# Nanobody substitutions against a Brevundimonas BolA/IbaG protein

The target was a BolA/IbaG family iron-sulfur metabolism protein from Brevundimonas.

Target sequence: MPMSADELRAHLTDAFPDAVIDLRDTAGDEDHWVALVVSSAFEGMSRVNRGRACNAALKDKLGTVVHSVSFDAKTPAEVI

Starting nanobody, numbered sequentially along the chain: EVQLVESGGGLVQPGRSLTLSCAASGSISNFRGYGWYRQAPGKQRELVAAIINERIYYADSVKGRFTISRDNAKNSIYLQMNSLRPEDTALYYCARRRNLYAPYTYWGQGTQVTVSS

This is the structural model for those sequences.
Amino acid sequence: MPMSADELRAHLTDAFPDAVIDLRDTAGDEDHWVALVVSSAFEGMSRVNRGRACNAALKDKLGTVVHSVSFDAKTPAEVI
Amino acid sequence: EVQLVESGGGLVQPGRSLTLSCAASGSISNFRGYGWYRQAPGKQRELVAAIINERIYYADSVKGRFTISRDNAKNSIYLQMNSLRPEDTALYYCARRRNLYAPYTYWGQGTQVTVSS
Repeated sequence: MPMSADELRAHLTDAFPDAVIDLRDTAGDEDHWVALVVSSAFEGMSRVNRGRACNAALKDKLGTVVHSVSFDAKTPAEVI
Repeated sequence: EVQLVESGGGLVQPGRSLTLSCAASGSISNFRGYGWYRQAPGKQRELVAAIINERIYYADSVKGRFTISRDNAKNSIYLQMNSLRPEDTALYYCARRRNLYAPYTYWGQGTQVTVSS
């Protein structure tokens, strides 16, 4: 079963307590999401390492959402 | 049309305080992000403080000394700057953003803060 938007938010919030999280269903199918994650935790991290950190937040659910979520991980300065 | 106007800059001695204000003309009810940036001569512009949705963020260099706030009734954001240091000398800009996904940011023209003996 695909992970719900609420479950995704909960995992990301647990990993990044300061985060602003914004989910968009870019295909309109509730199956393909872009997750904007804004957190100071990404300061000093490469794009690759940010992706790894976001994927790690999904834990055991990663396989069920691999094709469901693209992460856009940014610092506050990269958003404003 | 949104126009942002900063005020409150000036010349102050180290250790003193200033409050910067940024007033917006036009509708401001649909903004998702607010920020204060600064730029010193020869340096890159840096984010000092931000409100994104309802979360507040500060640069490490200003934590505990600066406070960002918002007054929706006055269509304004503020930056309270305490314990000012010469390193805080810069042109300070406010910024606002409607949509966190698109790179369209509204900027003010800046107000100069100079901290010197």

All structures and binding outcomes here were computed predictions, untested by experiment.

## The binder loops around target Val20 and Ile80

The first mutant, N53D, ranked higher than the starting design and became the parent, the design on which further substitutions were made. In the binder's CDR2, Asn53 had rested against Val20 on a target strand, whereas Asp53 only grazed it. The substitution added a negative charge with little change in size, and the contacts did not explain the gain.

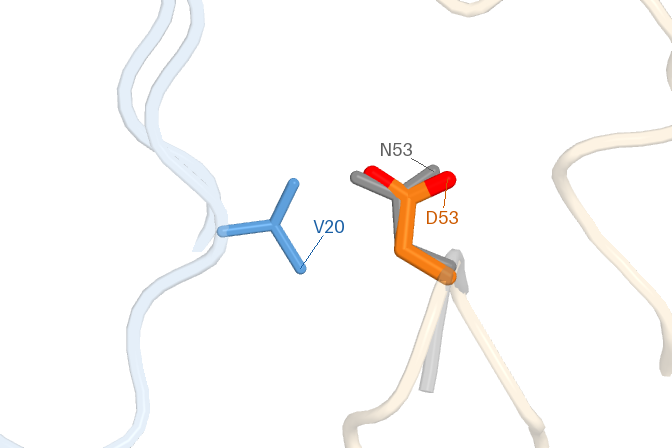
N53D beside target Val20, with the old side chain in gray, the new one in orange and the target in blue. Here and below, any dashes link polar atoms that lie close in one sampled model; only those that persist from model to model count as bonds in the text.

G33F/I52W/D53S/T105F ranked far lower than the parent, and no reliable complex could be modelled. Binder Ile52 had lain against target Val20, Pro76 and Ile80, while binder Gly33 and Thr105 had brushed Ile80. Adding several aromatic rings around the target's last residue may have overcrowded it, but no single substitution could be blamed.

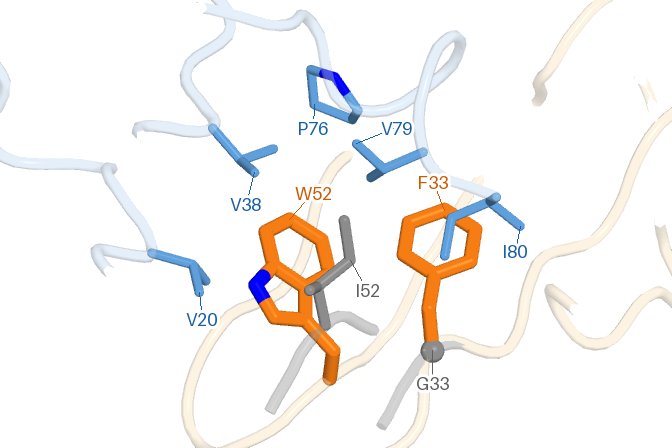
I52W and G33F overlaid on the parent's pose, with target Val20, Val38, Pro76, Val79 and Ile80.

Predicted binding improved with P103T, which was carried forward. Neither proline nor threonine at this CDR3 position kept a consistent contact with the target. Replacing proline frees the backbone and may have let the loop settle differently, so any benefit was probably indirect.

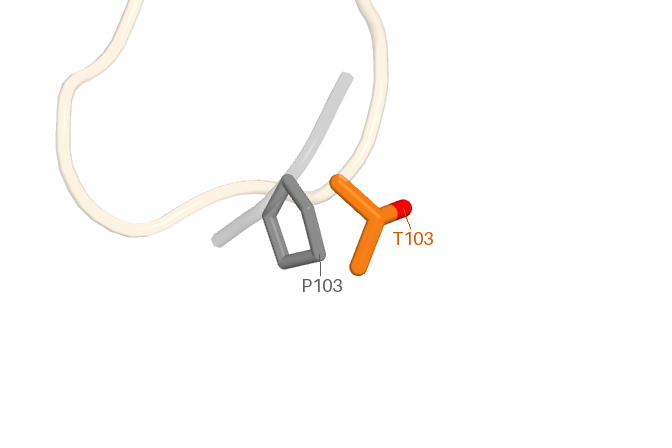
P103T, with no target residue near enough to be drawn.

Y34T was predicted to bind more weakly and was set aside. Tyrosine and threonine at this CDR1 position both made only glancing contact with target Ile80, but in the mutant, binder Tyr101 lost its hydrogen bond to target Asp22. The large ring may have helped support CDR3 in this parent.

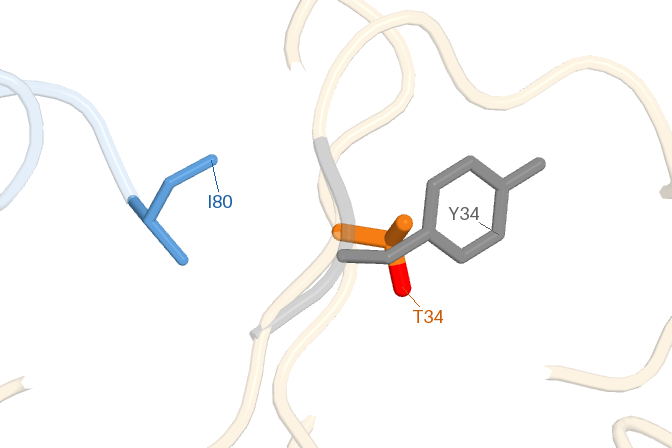
Y34T next to target Ile80.

R32D/G33P/Y34T/D53V ranked higher and became the new parent. Binder Arg32 had formed a salt bridge with target Asp22, whereas Asp32 made no lasting contact. Binder Pro33 now sat against target Val79 and Ile80, and binder Val53 against target Val20. Nearby, binder Leu47 and Ala95 gained contact with target Ile80, and binder Ile52 shifted from Ile80 to Val79.

Better nonpolar packing plausibly outweighed the lost salt bridge, although this mutant alone could not apportion the credit. Y34T, unfavorable by itself in the same parent, was carried forward with the rest.

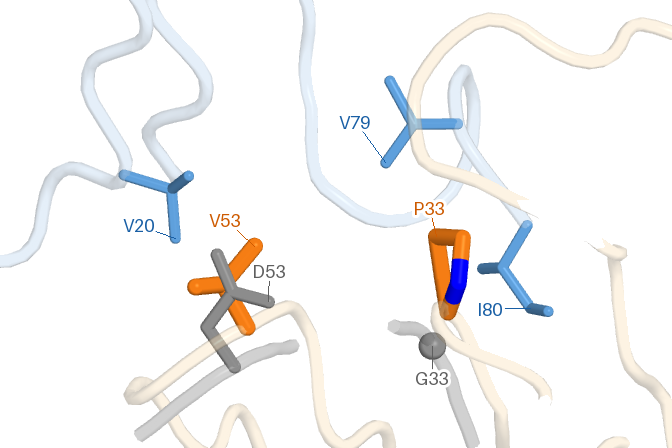
G33P and D53V with target Val20, Val79 and Ile80.

The reversion V53D reduced predicted binding, so valine stayed. Binder Asp53 still lay against target Val20, but binder Arg55 lost its hydrogen bond to the backbone of target Pro17, while binder Tyr101 gained contact with target Arg24. This isolated valine as useful in this parent, probably because a nonpolar side chain suits Val20 better than a carboxylate, which is costly to remove from water.

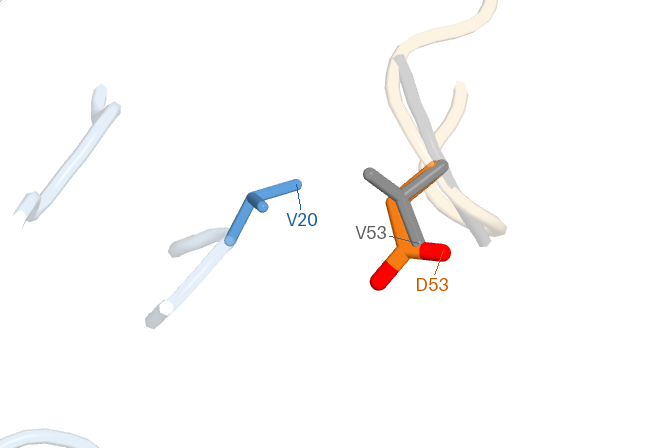
V53D beside target Val20.

## The target's C-terminal Val79 and Ile80

R97K left predicted binding essentially unchanged, and the parent kept arginine. In CDR3, Lys97 preserved the hydrogen bond to the backbone of target Val79 and the packing against that residue. It gave up arginine's contact with target Ile80, while binder Tyr101 picked up target Arg24. Either long, positively charged side chain seemed able to serve at this end of the target helix.

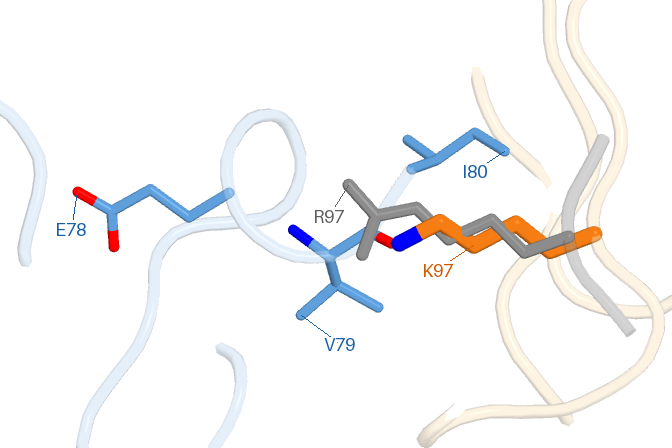
R97K with target Glu78, Val79 and Ile80.

P33R was expected to be a much weaker binder, and its placement on the target was uncertain. The compact ring of binder Pro33 had fitted against target Val79 and Ile80. Arginine was probably too long and too polar for that spot, and it also removed proline's restraint on CDR1.

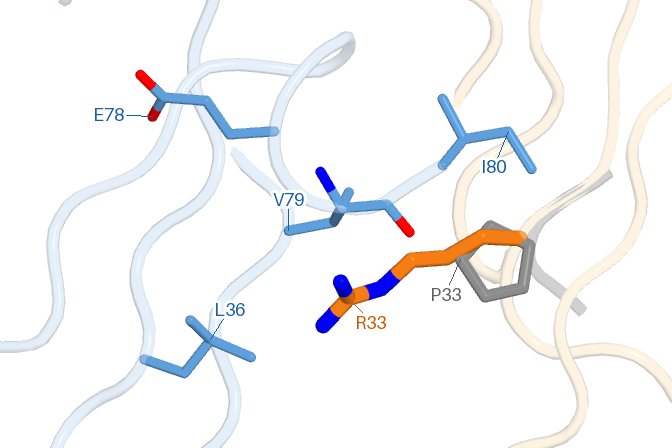
P33R superimposed on the parent's pose, with target Leu36, Glu78, Val79 and Ile80.

## The target loop from Pro17 to Ala19

R55Y sharply reduced predicted binding. In CDR2, Arg55 had hydrogen-bonded to the backbone of target Pro17 and Ala19 while lying along Asp18 and Val20, and Tyr55 kept only the packing. Binder Tyr57 also lost its packing against target Asp18 and its hydrogen bonds to the backbone of target Asp18 and Val38. The rigid new ring appeared to disturb its neighbor.

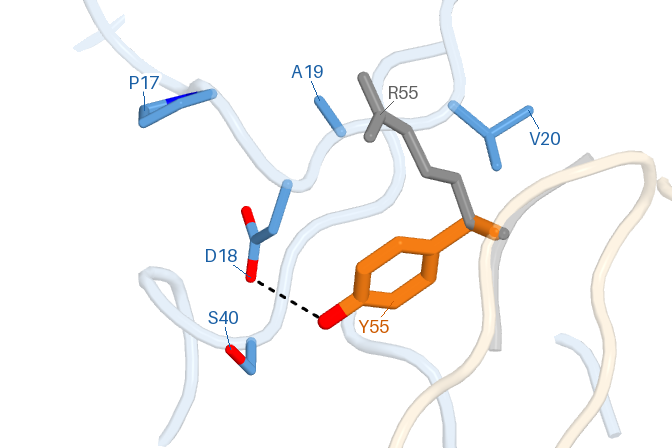
R55Y among target Pro17, Asp18, Ala19, Val20 and Ser40.

R55Q ranked about level with the parent and was not adopted. Like tyrosine, binder Gln55 stayed against target Asp18 and Val20 without arginine's hydrogen bonds, but the surrounding contacts survived. Those bonds therefore looked dispensable, and the tyrosine penalty more likely came from disrupting binder Tyr57.

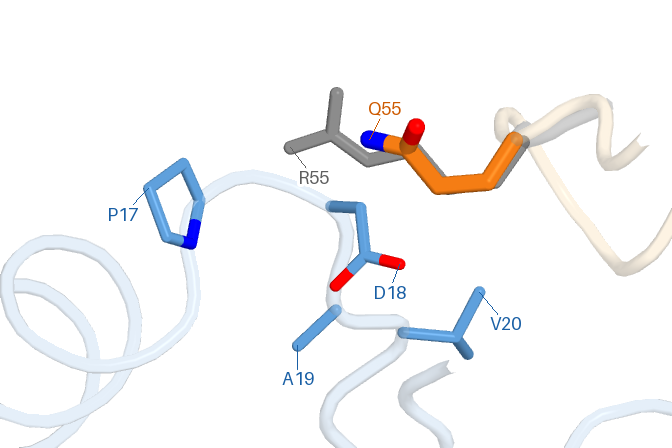
R55Q with target Pro17, Asp18, Ala19 and Val20.

## The target's strands and neighboring C-terminus

L100R ranked far below the parent and yielded no dependable binding orientation. Leu100 in CDR3 had met Leu36 on a target strand. Swapping this leucine pairing for a charged group probably left arginine facing a nonpolar surface that could not satisfy it.

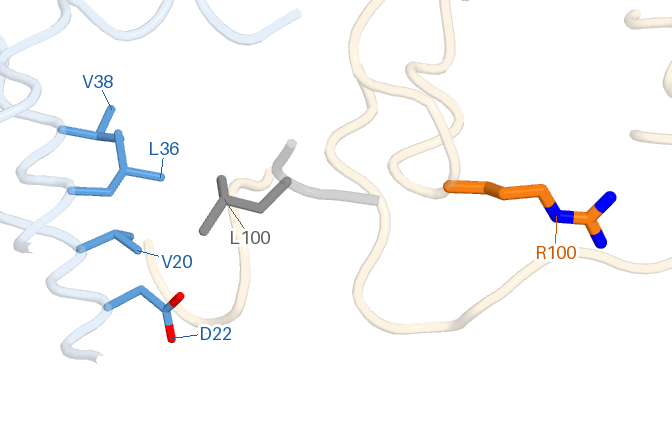
L100R placed on the parent's pose, with target Val20, Asp22, Leu36 and Val38.

Y101W was expected to be a weaker binder. Tyr101 in CDR3 had hydrogen-bonded to target Asp22 and rested against Asp22 and Leu36. Tryptophan kept these interactions and also reached target Arg24 and Val34, but binder Arg55 lost its bond to the backbone of target Ala19. A wider footprint thus brought no gain. Since R55Q had tolerated losing that bond, the contacts left the decline unexplained.

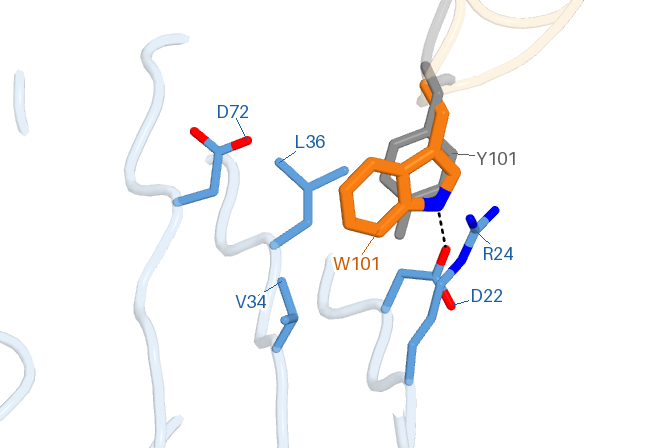
Y101W with target Asp22, Arg24, Val34, Leu36 and Asp72.

With the reversion P33G, predicted binding fell steeply. Binder Gly33 lost proline's contact with target Val79 and only skimmed Ile80. Binder Leu47 and Ala95 also let go of Ile80, and new contacts from binder Ile52 to target Ile80 and binder Tyr101 to target Arg24 did not compensate. This isolated Pro33 as important to the parent, probably for seating the target's terminus against the nanobody.

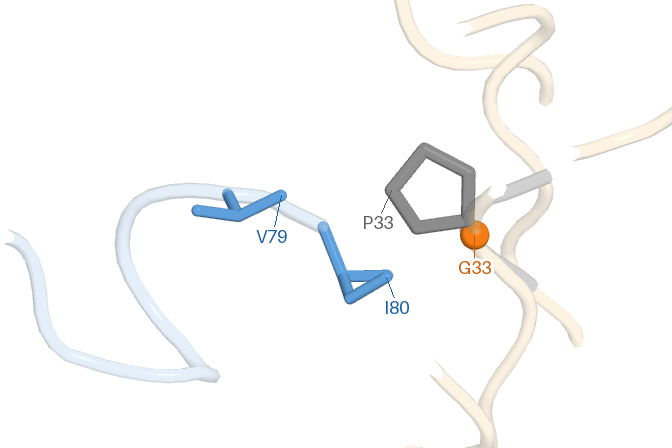
P33G beside target Val79 and Ile80.

T34G/I52R/L100W/Y101K ranked far lower, with no trustworthy model of the complex. Charged side chains replaced binder Ile52, which had touched target Val20, Pro76 and Val79, and binder Tyr101, which had engaged target Asp22 and Leu36. Binder position 100 also grew bulkier and position 34 lost its side chain. Disrupted nonpolar packing was a likely cause, but the effects could not be separated.

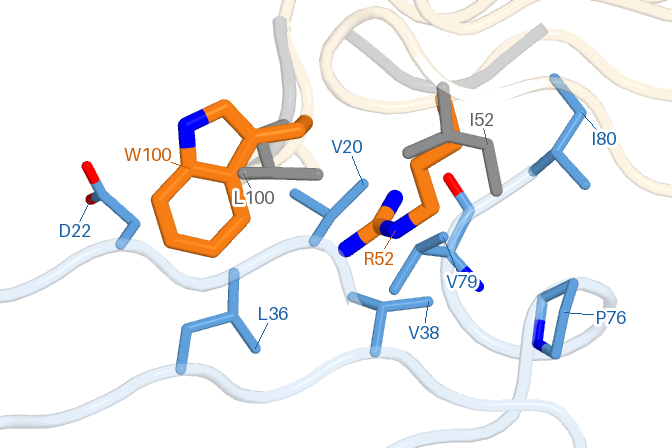
I52R and L100W overlaid on the parent's pose, with target Val20, Asp22, Leu36, Val38, Pro76, Val79 and Ile80.

P33Y/T34M/R97K/Y101G was predicted to bind much more weakly and could not be placed with confidence. It replaced both the binder proline facing target Val79 and Ile80 and the binder tyrosine facing target Asp22 and Leu36. R97K alone had been neutral, and earlier results made P33Y a suspect, though this combination could not establish that.

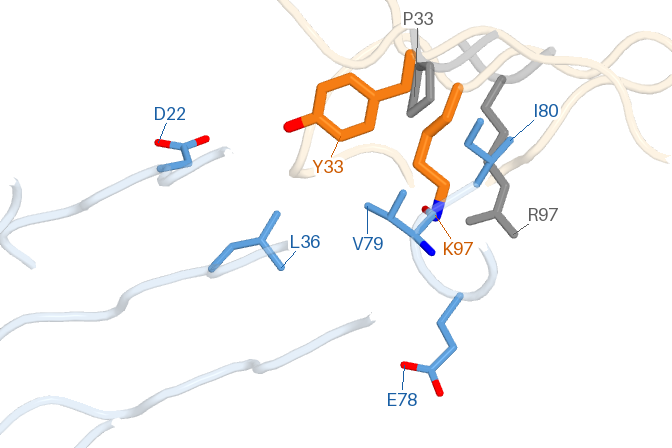
R97K and P33Y with target Asp22, Leu36, Glu78, Val79 and Ile80.

Y101G alone ranked lower than the parent. Without a side chain, binder position 101 lost its hydrogen bond to target Asp22 and its packing against Asp22 and Leu36. The tyrosine therefore appeared useful, but its removal cost less than the preceding combination, suggesting that other substitutions had added to that decline.

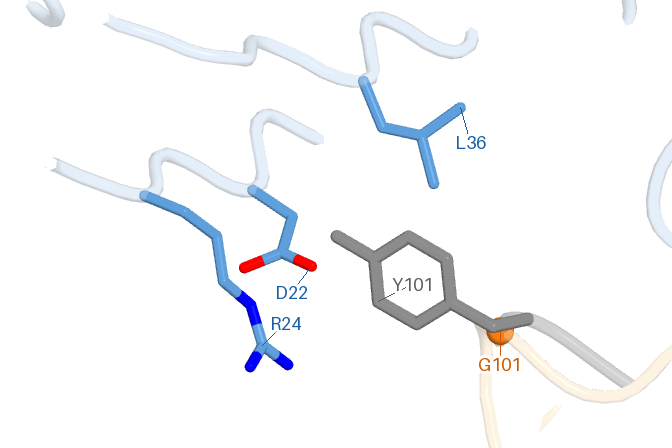
Y101G with target Asp22, Arg24 and Leu36.

## Backbone contacts at the target's terminus and loop

R97W greatly reduced predicted binding, leaving no well-defined bound arrangement. Binder Arg97 had reached the backbone of target Val79 while lying against Val79 and Ile80. Lysine had preserved most of that role, whereas a broad, rigid, uncharged indole probably could not follow the same path.

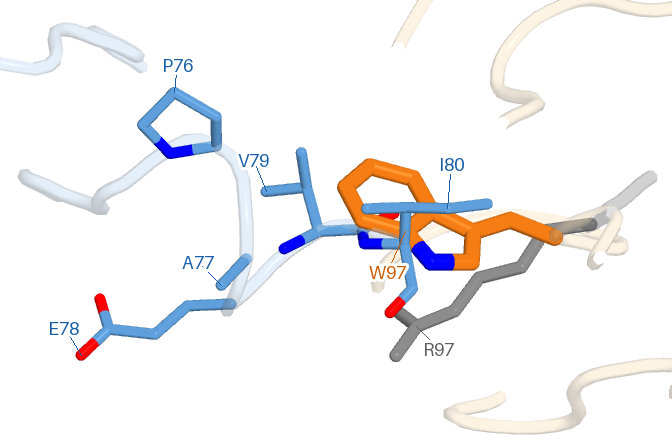
R97W superimposed on the parent's pose, with target Pro76, Ala77, Glu78, Val79 and Ile80.

R55I ranked far lower. Binder Ile55 lost arginine's contacts with the target's Pro17 to Ala19 loop and lay against target Val20, Val38 and Pro76. In the binder framework, Tyr37 lost its hydrogen bond to the backbone of target Ala77, and Leu47 lost contact with target Pro76. Binder Ile52 also left target Val20. Like tyrosine, the branched isoleucine seemed to unsettle contacts that flexible, polar arginine and glutamine left intact.

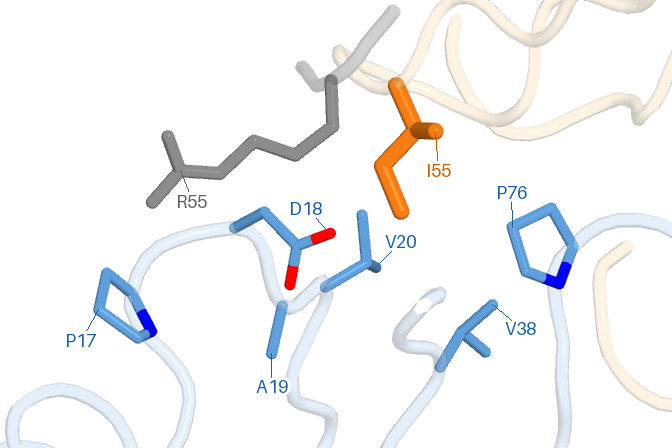
R55I with target Pro17, Asp18, Ala19, Val20, Val38 and Pro76.

P33M was expected to be a far weaker binder. Binder Met33 still touched target Val79 and Ile80, and binder Ile52 and Thr105 gained contact with Ile80. However, binder Tyr37 lost its hydrogen bond to the Ile80 backbone, and binder Leu47 and Ala95 lost their packing there. Hydrophobicity alone was apparently insufficient, and proline's compact, rigid shape seemed to determine how the terminus sat.

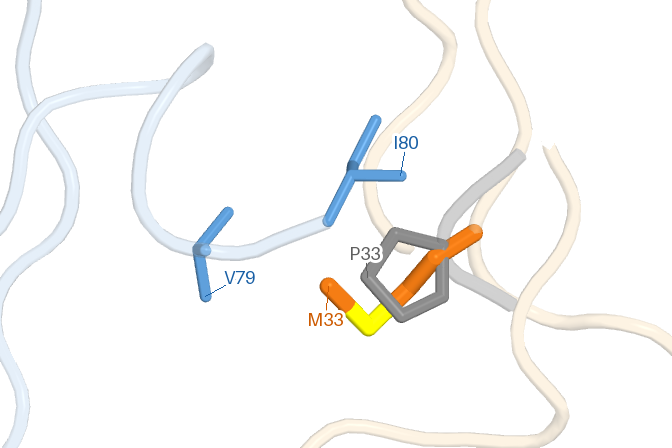
P33M beside target Val79 and Ile80.

## The whole interface

The best design overall carried R32D/G33P/Y34T/N53V/P103T relative to the start. It ranked far higher than the starting nanobody, and its interface was predicted with moderate confidence.

Final sequence: EVQLVESGGGLVQPGRSLTLSCAASGSISNFDPTGWYRQAPGKQRELVAAIIVERIYYADSVKGRFTISRDNAKNSIYLQMNSLRPEDTALYYCARRRNLYATYTYWGQGTQVTVSS

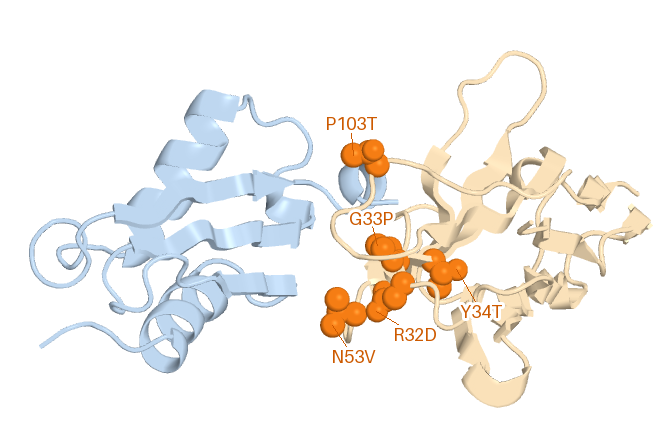
The final complex, with the target in pale blue, the binder in pale orange and side chains that differ from the start as orange spheres.

The predictions favored a binder that cradled the target's nonpolar C-terminal residues and hydrogen-bonded to their backbone. At binder position 33, proline far outranked glycine, methionine and arginine. Binder Tyr37, Leu47, Ile52 and Ala95 completed this surface, although none was tested alone. Binder position 97 suited a long, positively charged side chain, arginine or lysine, reaching the backbone of target Val79.

Along the target's strands and loop, the predictions favored binder Val53 against target Val20, binder Leu100 against target Leu36, and binder Tyr101 bonded to target Asp22. Binder position 55 did best with flexible, polar arginine or glutamine, which preserved the neighboring contacts, including those of binder Tyr57. Binder Thr103 helped without steady contact, and the best design did without the salt bridge from binder position 32.

The binder changes to avoid, by these predictions, were aspartate in place of Val53, arginine at 100, tyrosine or isoleucine at 55, tryptophan at 97, and either tryptophan or glycine at 101. Extra contacts did not make up for disturbing the fit around target Ile80.